# Designing a minibinder for a universal stress protein

The binder covers a largely nonpolar surface of a universal stress protein from an Acidobacteriota bacterium, made up of a helix face, an exposed strand and the loops around them. All structures and binding effects described here are computed predictions; none come from measurements.

The target sequence is: MAVFQKILCPVDFSKTSGHAFVYAAAIAQQFEAELILLHVMEDVPLFTAYSGLPAMDVPPEVEKSARKDLERLAASVGAGKAKVQTVIVRGKSHEAVLKYATEHNVDLIVIGKHGRSQLDYWLFGSVTERVIRRAACPVVVVPGPAEAKEAHPARK

The 90-residue starting binder is: DDDDDDPVIFVITFSPDGRRLSVREYDGGKLTREYEFESDDDGEFRLVDGDFVPSPELARIIAALAEVLSSLAEDGEVIVSFPDRYDLLQ

Initially, the binder's helix lies against target Tyr23, Ala26, Ile27, Gln30 and Phe31. Its fifth strand pairs with the target's strand, with backbone hydrogen bonds from Ile79 to target Val141 and from Ser81 to target Val139. Each design mutates the incumbent, the best binder so far, and is compared with it.

## The pairing strand and its surroundings

Problem: Does combining P7E, R60N, S81I and P83L make a better or a worse binder?

Solution: A worse one, by prediction. Loop residues Pro7 and Pro83 give up close contact with target Ile132 and Ala136–Cys137, respectively, and the helix's new Asn60 only grazes target Val3. Ile81 preserves the strand pairing, but the binder moves. Lost packing is a plausible cause, though no single mutation can be blamed.

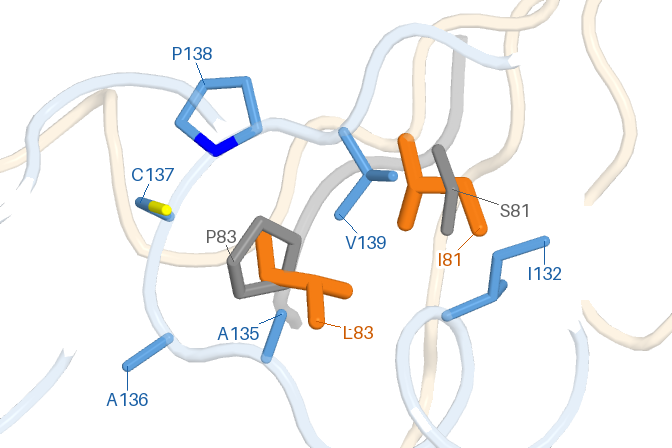
S81I and P83L near target Ile132 and Ala135–Val139, with old side chains in gray, new ones in orange and target residues in blue. The close-ups each come from a single predicted structure, whose polar contacts are dashed; the text goes by what most predictions agree on, which may be fewer bonds.

Problem: How do E77D and V78L affect recognition of the target?

Solution: Predicted recognition is essentially the same. On the pairing strand, Leu78 reaches target Val140 and Val142 as well as Tyr23, while the shorter Asp77 loses a hydrogen bond to target Tyr121. Either the effects cancel or neither matters much, and the incumbent stays.

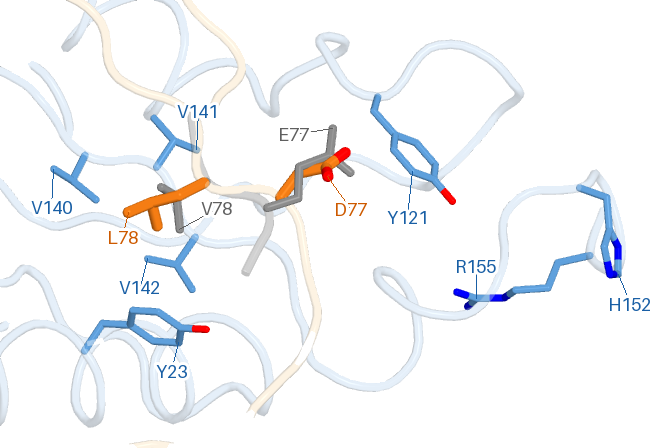
E77D and V78L with target Tyr23, Tyr121 and Val140–Val142.

Problem: Briefly, what do V68I, E77V, P83F and Y86I do to binding?

Solution: They are predicted to impair it severely. The complex cannot be modelled reliably, so the new contacts are unknown. The original residues span the interface: Val68 meets the target's helix, Glu77 bonds to target Tyr121, and Pro83 and Tyr86 cover target Ala136–Pro138. Any of the changes could be responsible.

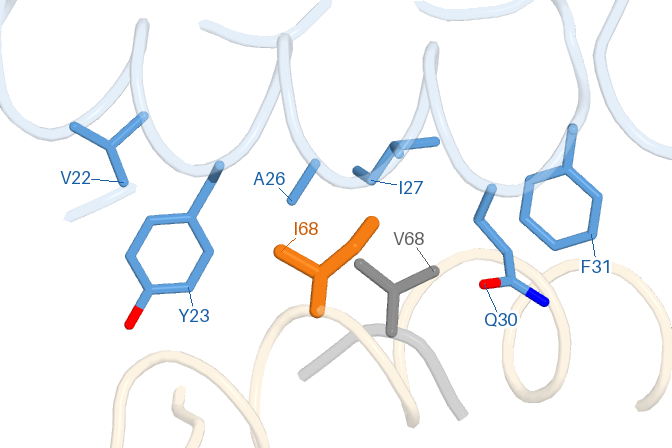
V68I, laid onto the incumbent's pose, with target Tyr23, Ala26, Ile27, Gln30 and Phe31.

Problem: Is the binder better or worse with S71R, D75G, S81A and D84K?

Solution: It is predicted to be better, and all four mutations carry forward. Like serine, Ala81 touches target Ile132 and pairs with target Val139; a methyl group may suit that nonpolar spot better than a hydroxyl. Arg71 in the helix and Gly75 and Lys84 in loops make no lasting contact, and Val68 loses target Gln30. The binder also becomes less negatively charged, so the source of the gain is unresolved.

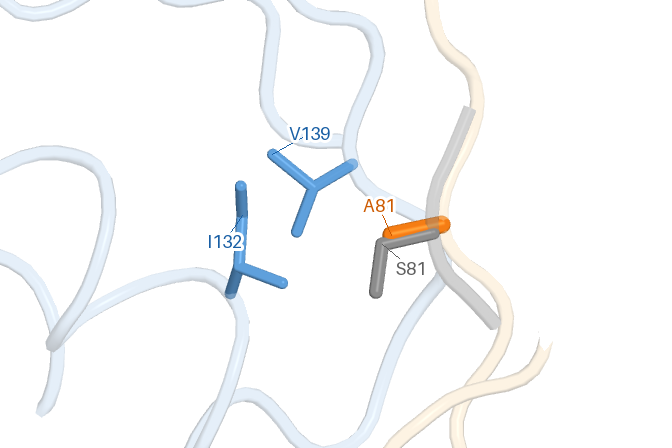
S81A beside target Ile132 and Val139.

## The amino-terminal loop, the helix and the strand's ends

Problem: What effect does P7N have on recognition?

Solution: Recognition looks essentially unchanged in the prediction, so Pro7 stays. Proline rests against target Ile132 and Arg133, whereas asparagine keeps the Arg133 contact and hydrogen-bonds to the target backbone at Ile132, Arg133 and Ala135. These bonds may only repay the cost of displacing water and losing nonpolar contact.

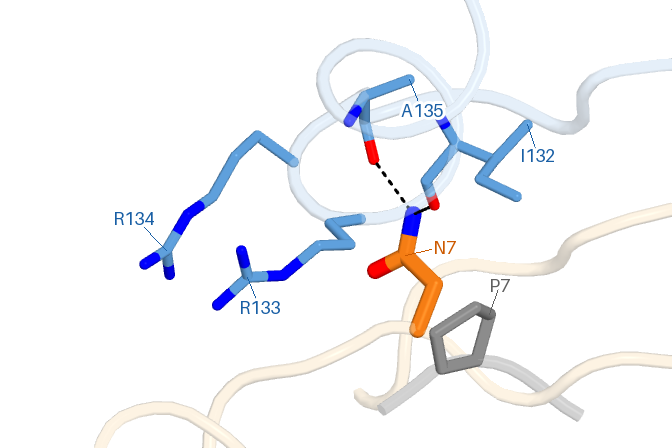
P7N beside target Ile132–Ala135.

Problem: What does R60F do to binding?

Solution: It has no clear predicted effect. This helix position exchanges contact with target Val3 for contact with target Phe31, while binder Leu72 loses target Tyr23. The aromatic pairing brings no net gain, and Arg60 remains.

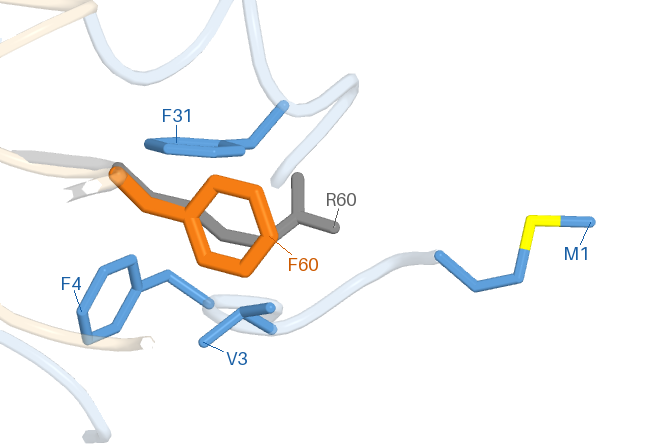
R60F near target Val3, Phe4 and Phe31.

Problem: Does E77D alone give a better or a worse binder?

Solution: Neither; the modelled binder stays comparable. In this incumbent, Glu77 only brushes target Tyr121 and Pro143, and aspartate brushes just Pro143. There appears to be little to lose by shortening the side chain, and Glu77 is kept.

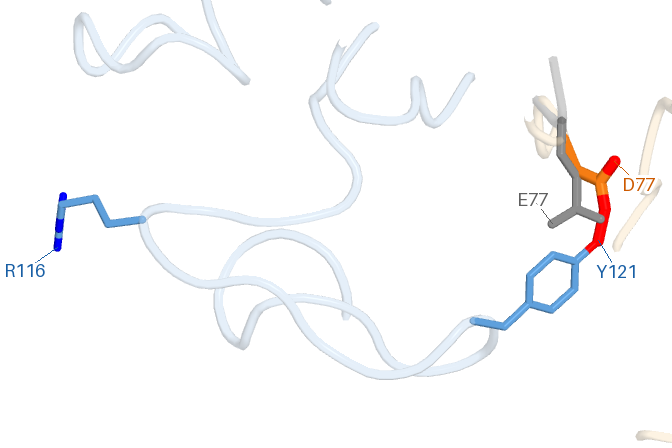
E77D near target Arg116 and Tyr121.

Problem: How do A64I and Y86V affect recognition?

Solution: Predicted recognition suffers. In the helix, Ile64 meets target Phe31 just as alanine does. In the loop after the pairing strand, Val86 loses the hold that tyrosine has on target Cys137 and Pro138. Valine's short reach is a likely explanation, although crowding at position 64 could contribute.

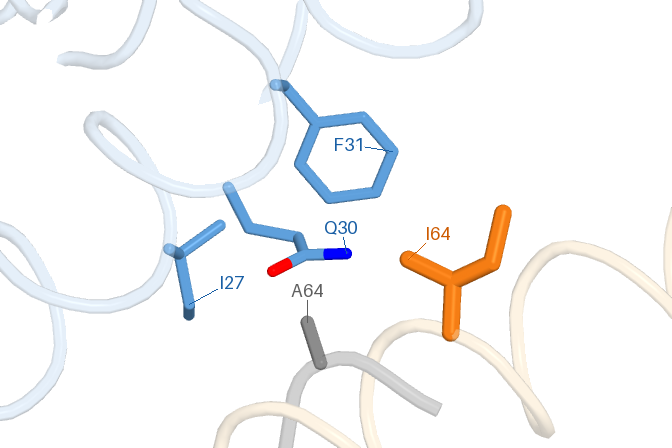
A64I beside target Ile27, Gln30 and Phe31.

Problem: In brief, how does binding respond to A81K with P83Y?

Solution: It is predicted to be greatly impaired. Lys81 and Tyr83 keep the old contacts and add hydrogen bonds to the target backbone at Ile132 and Ala135, respectively. Yet the binder is displaced, Asp6 loses its salt bridge to target Arg133, and Pro7 leaves target Ile132. The bulkier side chains probably pry this part of the interface open.

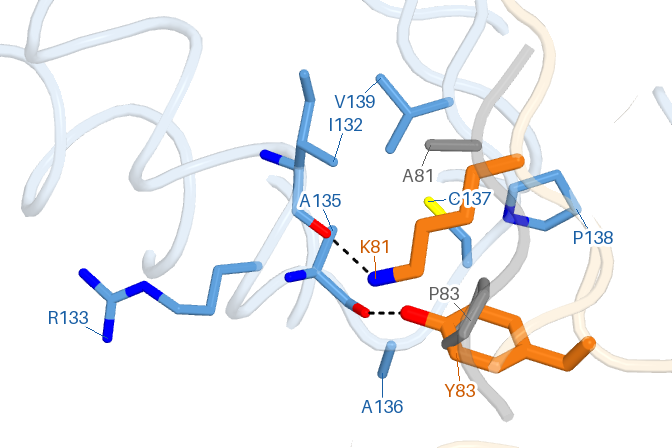
A81K and P83Y with target Ile132, Arg133 and Ala135–Val139.

## The margins of the interface

Problem: Does E74I make the binder better or worse?

Solution: Neither, according to the prediction, and Glu74 stays. This loop position has no persistent target contact with either side chain, so the added nonpolar surface seems to go unused. Binder Ala73 and Val68 gain contact with target Tyr23 and Gln30, respectively, without evident benefit.

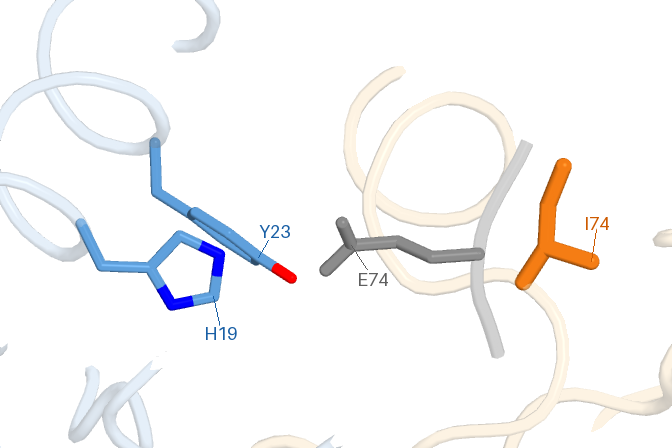
E74I near target His19 and Tyr23.

Problem: What is the effect of the binder's Y26F on recognition?

Solution: Predicted recognition improves, and Phe26 joins the incumbent. On the binder's second strand, tyrosine only skims target Tyr121, and phenylalanine makes no consistent contact in this model. Binder Val68 gains target Gln30, but so it does in designs that bring no improvement. The contacts do not explain this result.

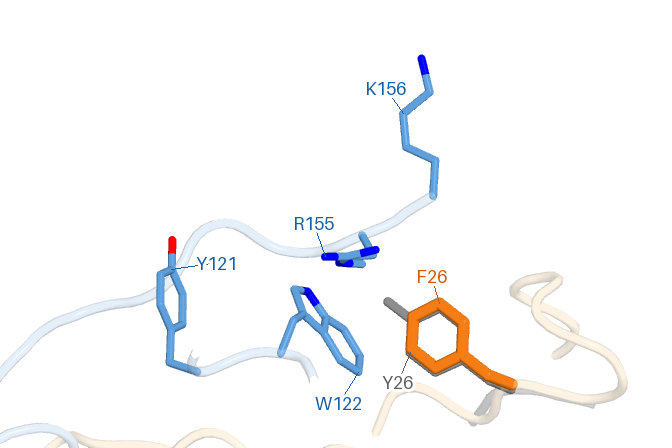
Y26F near target Tyr121 and Trp122.

Problem: What do E67R and Y86M do to binding?

Solution: They are predicted to improve it, and both carry forward. In the helix, Arg67 gives up glutamate's hydrogen bond to target Gln30 and only grazes it. Met86 preserves tyrosine's contact with target Pro138, presumably because it has the length that valine lacks. Methionine's flexible fit or the added positive charge could help, but the two mutations are not tested separately.

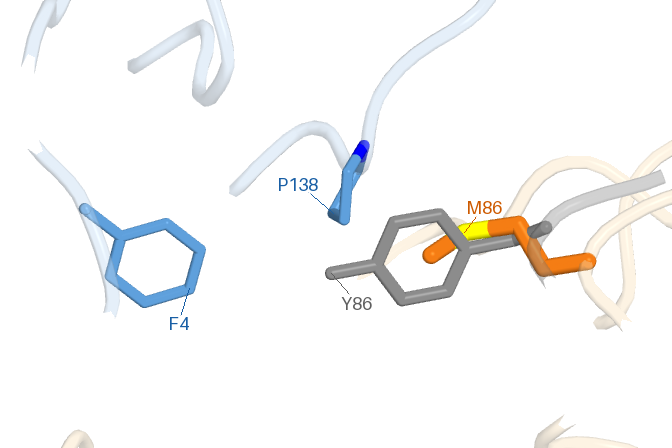
Y86M with target Phe4 and Pro138.

## The nonpolar patches along the helix and strand

Problem: Do P7N and I61H together yield a better or a worse binder?

Solution: A worse one, as modelled. Asn7 touches target Ile132 and bonds to its backbone, but loses proline's contact with Arg133. In the helix, His61 presses against target Val3 and Phe4, which isoleucine hardly reaches. Since P7N alone is neutral in an earlier incumbent, suspicion falls on placing a polar ring in this greasy patch.

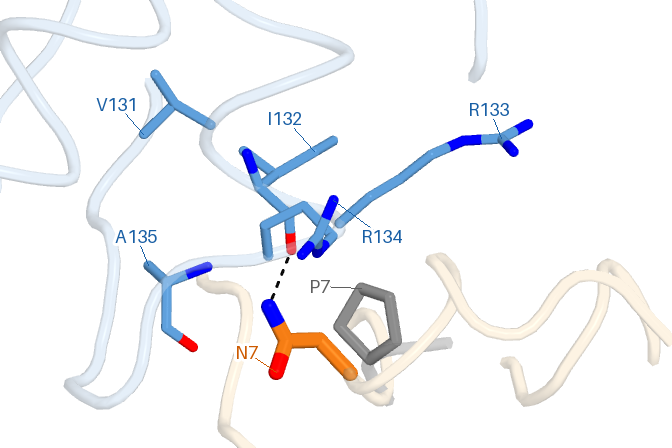
P7N beside target Val131–Ala135.

Problem: How does I79P affect recognition?

Solution: Predicted recognition suffers badly. Pro79 keeps its contact and a backbone hydrogen bond with target Val141, but loses target Phe124, and binder Met86 leaves target Pro138. Proline has no backbone NH to donate and restricts backbone geometry, so it probably weakens the strand pairing.

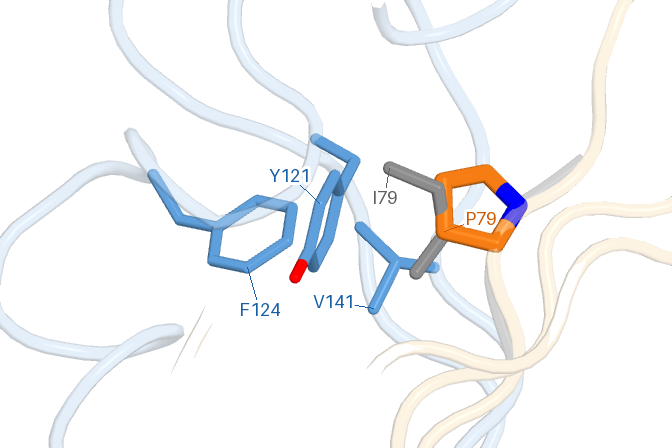
I79P with target Tyr121, Phe124 and Val141.

Problem: Briefly, what happens to binding with V11S, F26I, A64P and A81V?

Solution: It is predicted to be much weaker. Ser11, on the first strand, loses valine's faint touch on target Tyr121, and Ile26 loses the contact with target Trp122 that Phe26 shows in the current incumbent. Pro64 still meets target Phe31 but may distort the helix. Val81 keeps alanine's contacts, although binder Pro7 leaves target Ile132, hinting at crowding. These possible causes cannot be separated.

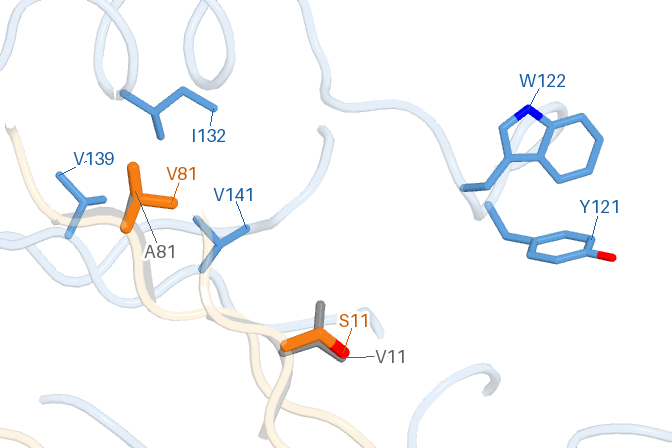
V11S and A81V with target Tyr121, Trp122, Ile132, Val139 and Val141.

Problem: Is the binder better or worse with I61H and G76R?

Solution: The prediction is a worse binder, despite added contacts. His61 again sits against target Val3 and Phe4, and Arg76 reaches target Pro143, where glycine only skims Ala148. Histidine is common to this design and the weaker P7N combination, which strengthens the case against it. Losing a flexible loop glycine might also cost something.

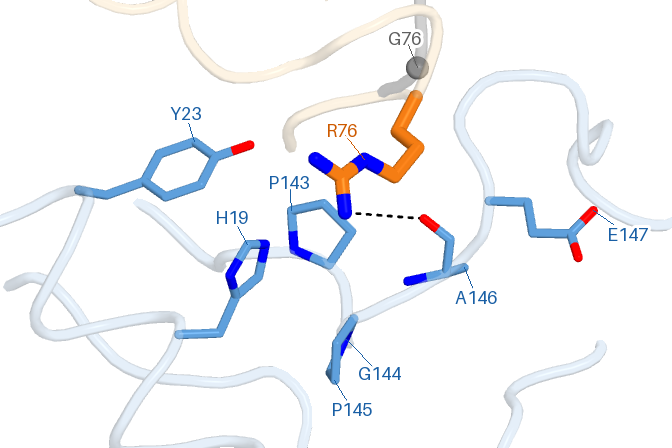
G76R near target Tyr23 and Pro143–Glu147.

Problem: What effect does the reversion F26Y have on recognition?

Solution: Computed recognition is about the same, and Phe26 stays. Tyrosine loses phenylalanine's contact with target Trp122 without a clear penalty. The earlier advantage of Y26F may therefore be modest or depend on the rest of the sequence.

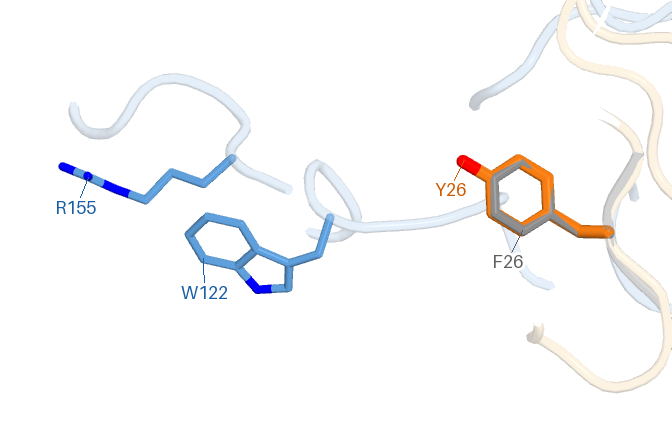
F26Y near target Trp122 and Arg155.

Problem: What do D6A and I79P do to binding?

Solution: They are predicted to impair it sharply. Ala6 cannot form aspartate's salt bridge to target Arg133. Pro79 here retains both target Phe124 and Val141, which points to its backbone, more than to lost packing, as the recurring trouble. Because I79P is very damaging alone, the salt bridge's own worth remains unknown.

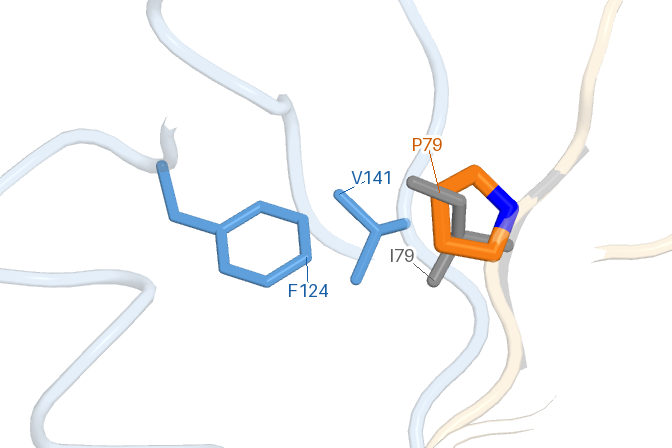
I79P with target Phe124 and Val141.

## The whole interface

The best design is the incumbent formed by E67R and Y86M, which also carries Y26F, S71R, D75G, S81A and D84K. It is predicted to bind far better than the starting binder, and its interface is modelled with confidence.

Its sequence is: DDDDDDPVIFVITFSPDGRRLSVREFDGGKLTREYEFESDDDGEFRLVDGDFVPSPELARIIAALARVLSRLAEGGEVIVAFPKRMDLLQ

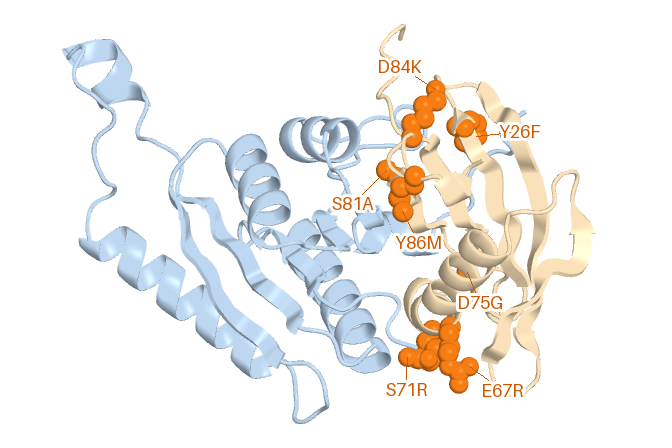
The final complex, with the target in pale blue, the binder in pale orange and side chains that differ from the start as orange spheres.

The predictions favor a binder that pairs with the target's strand and surrounds it with well-fitted nonpolar side chains. Ile79 supplies a regular strand backbone at target Val141 and covers target Phe124. Position 81 appears to need a small residue, such as alanine, beside target Ile132. Pro83 fits target Ala136–Cys137, and position 86 seems to need a long side chain, such as methionine, to reach target Pro138.

On the binder's helix, nonpolar Ala64, Leu65, Val68, Leu69 and Leu72 cover target Phe4, Tyr23, Ala26, Ile27 and Phe31. At the rim, Asp6 pairs with target Arg133, Phe26 meets target Trp122, and Arg24 and Glu77 bond to target Tyr121, though the need for these contacts is less certain. The favored sequence is also less acidic than the start, but charge is never tested in isolation.

The predictions argue most clearly against proline at position 79. On evidence from combined mutations only, they also discourage larger residues at 64, 81 and 83, short branched ones at 86, and histidine at 61. Extra contacts or hydrogen bonds do not in themselves improve predicted binding, especially when they displace the fit around the paired strand.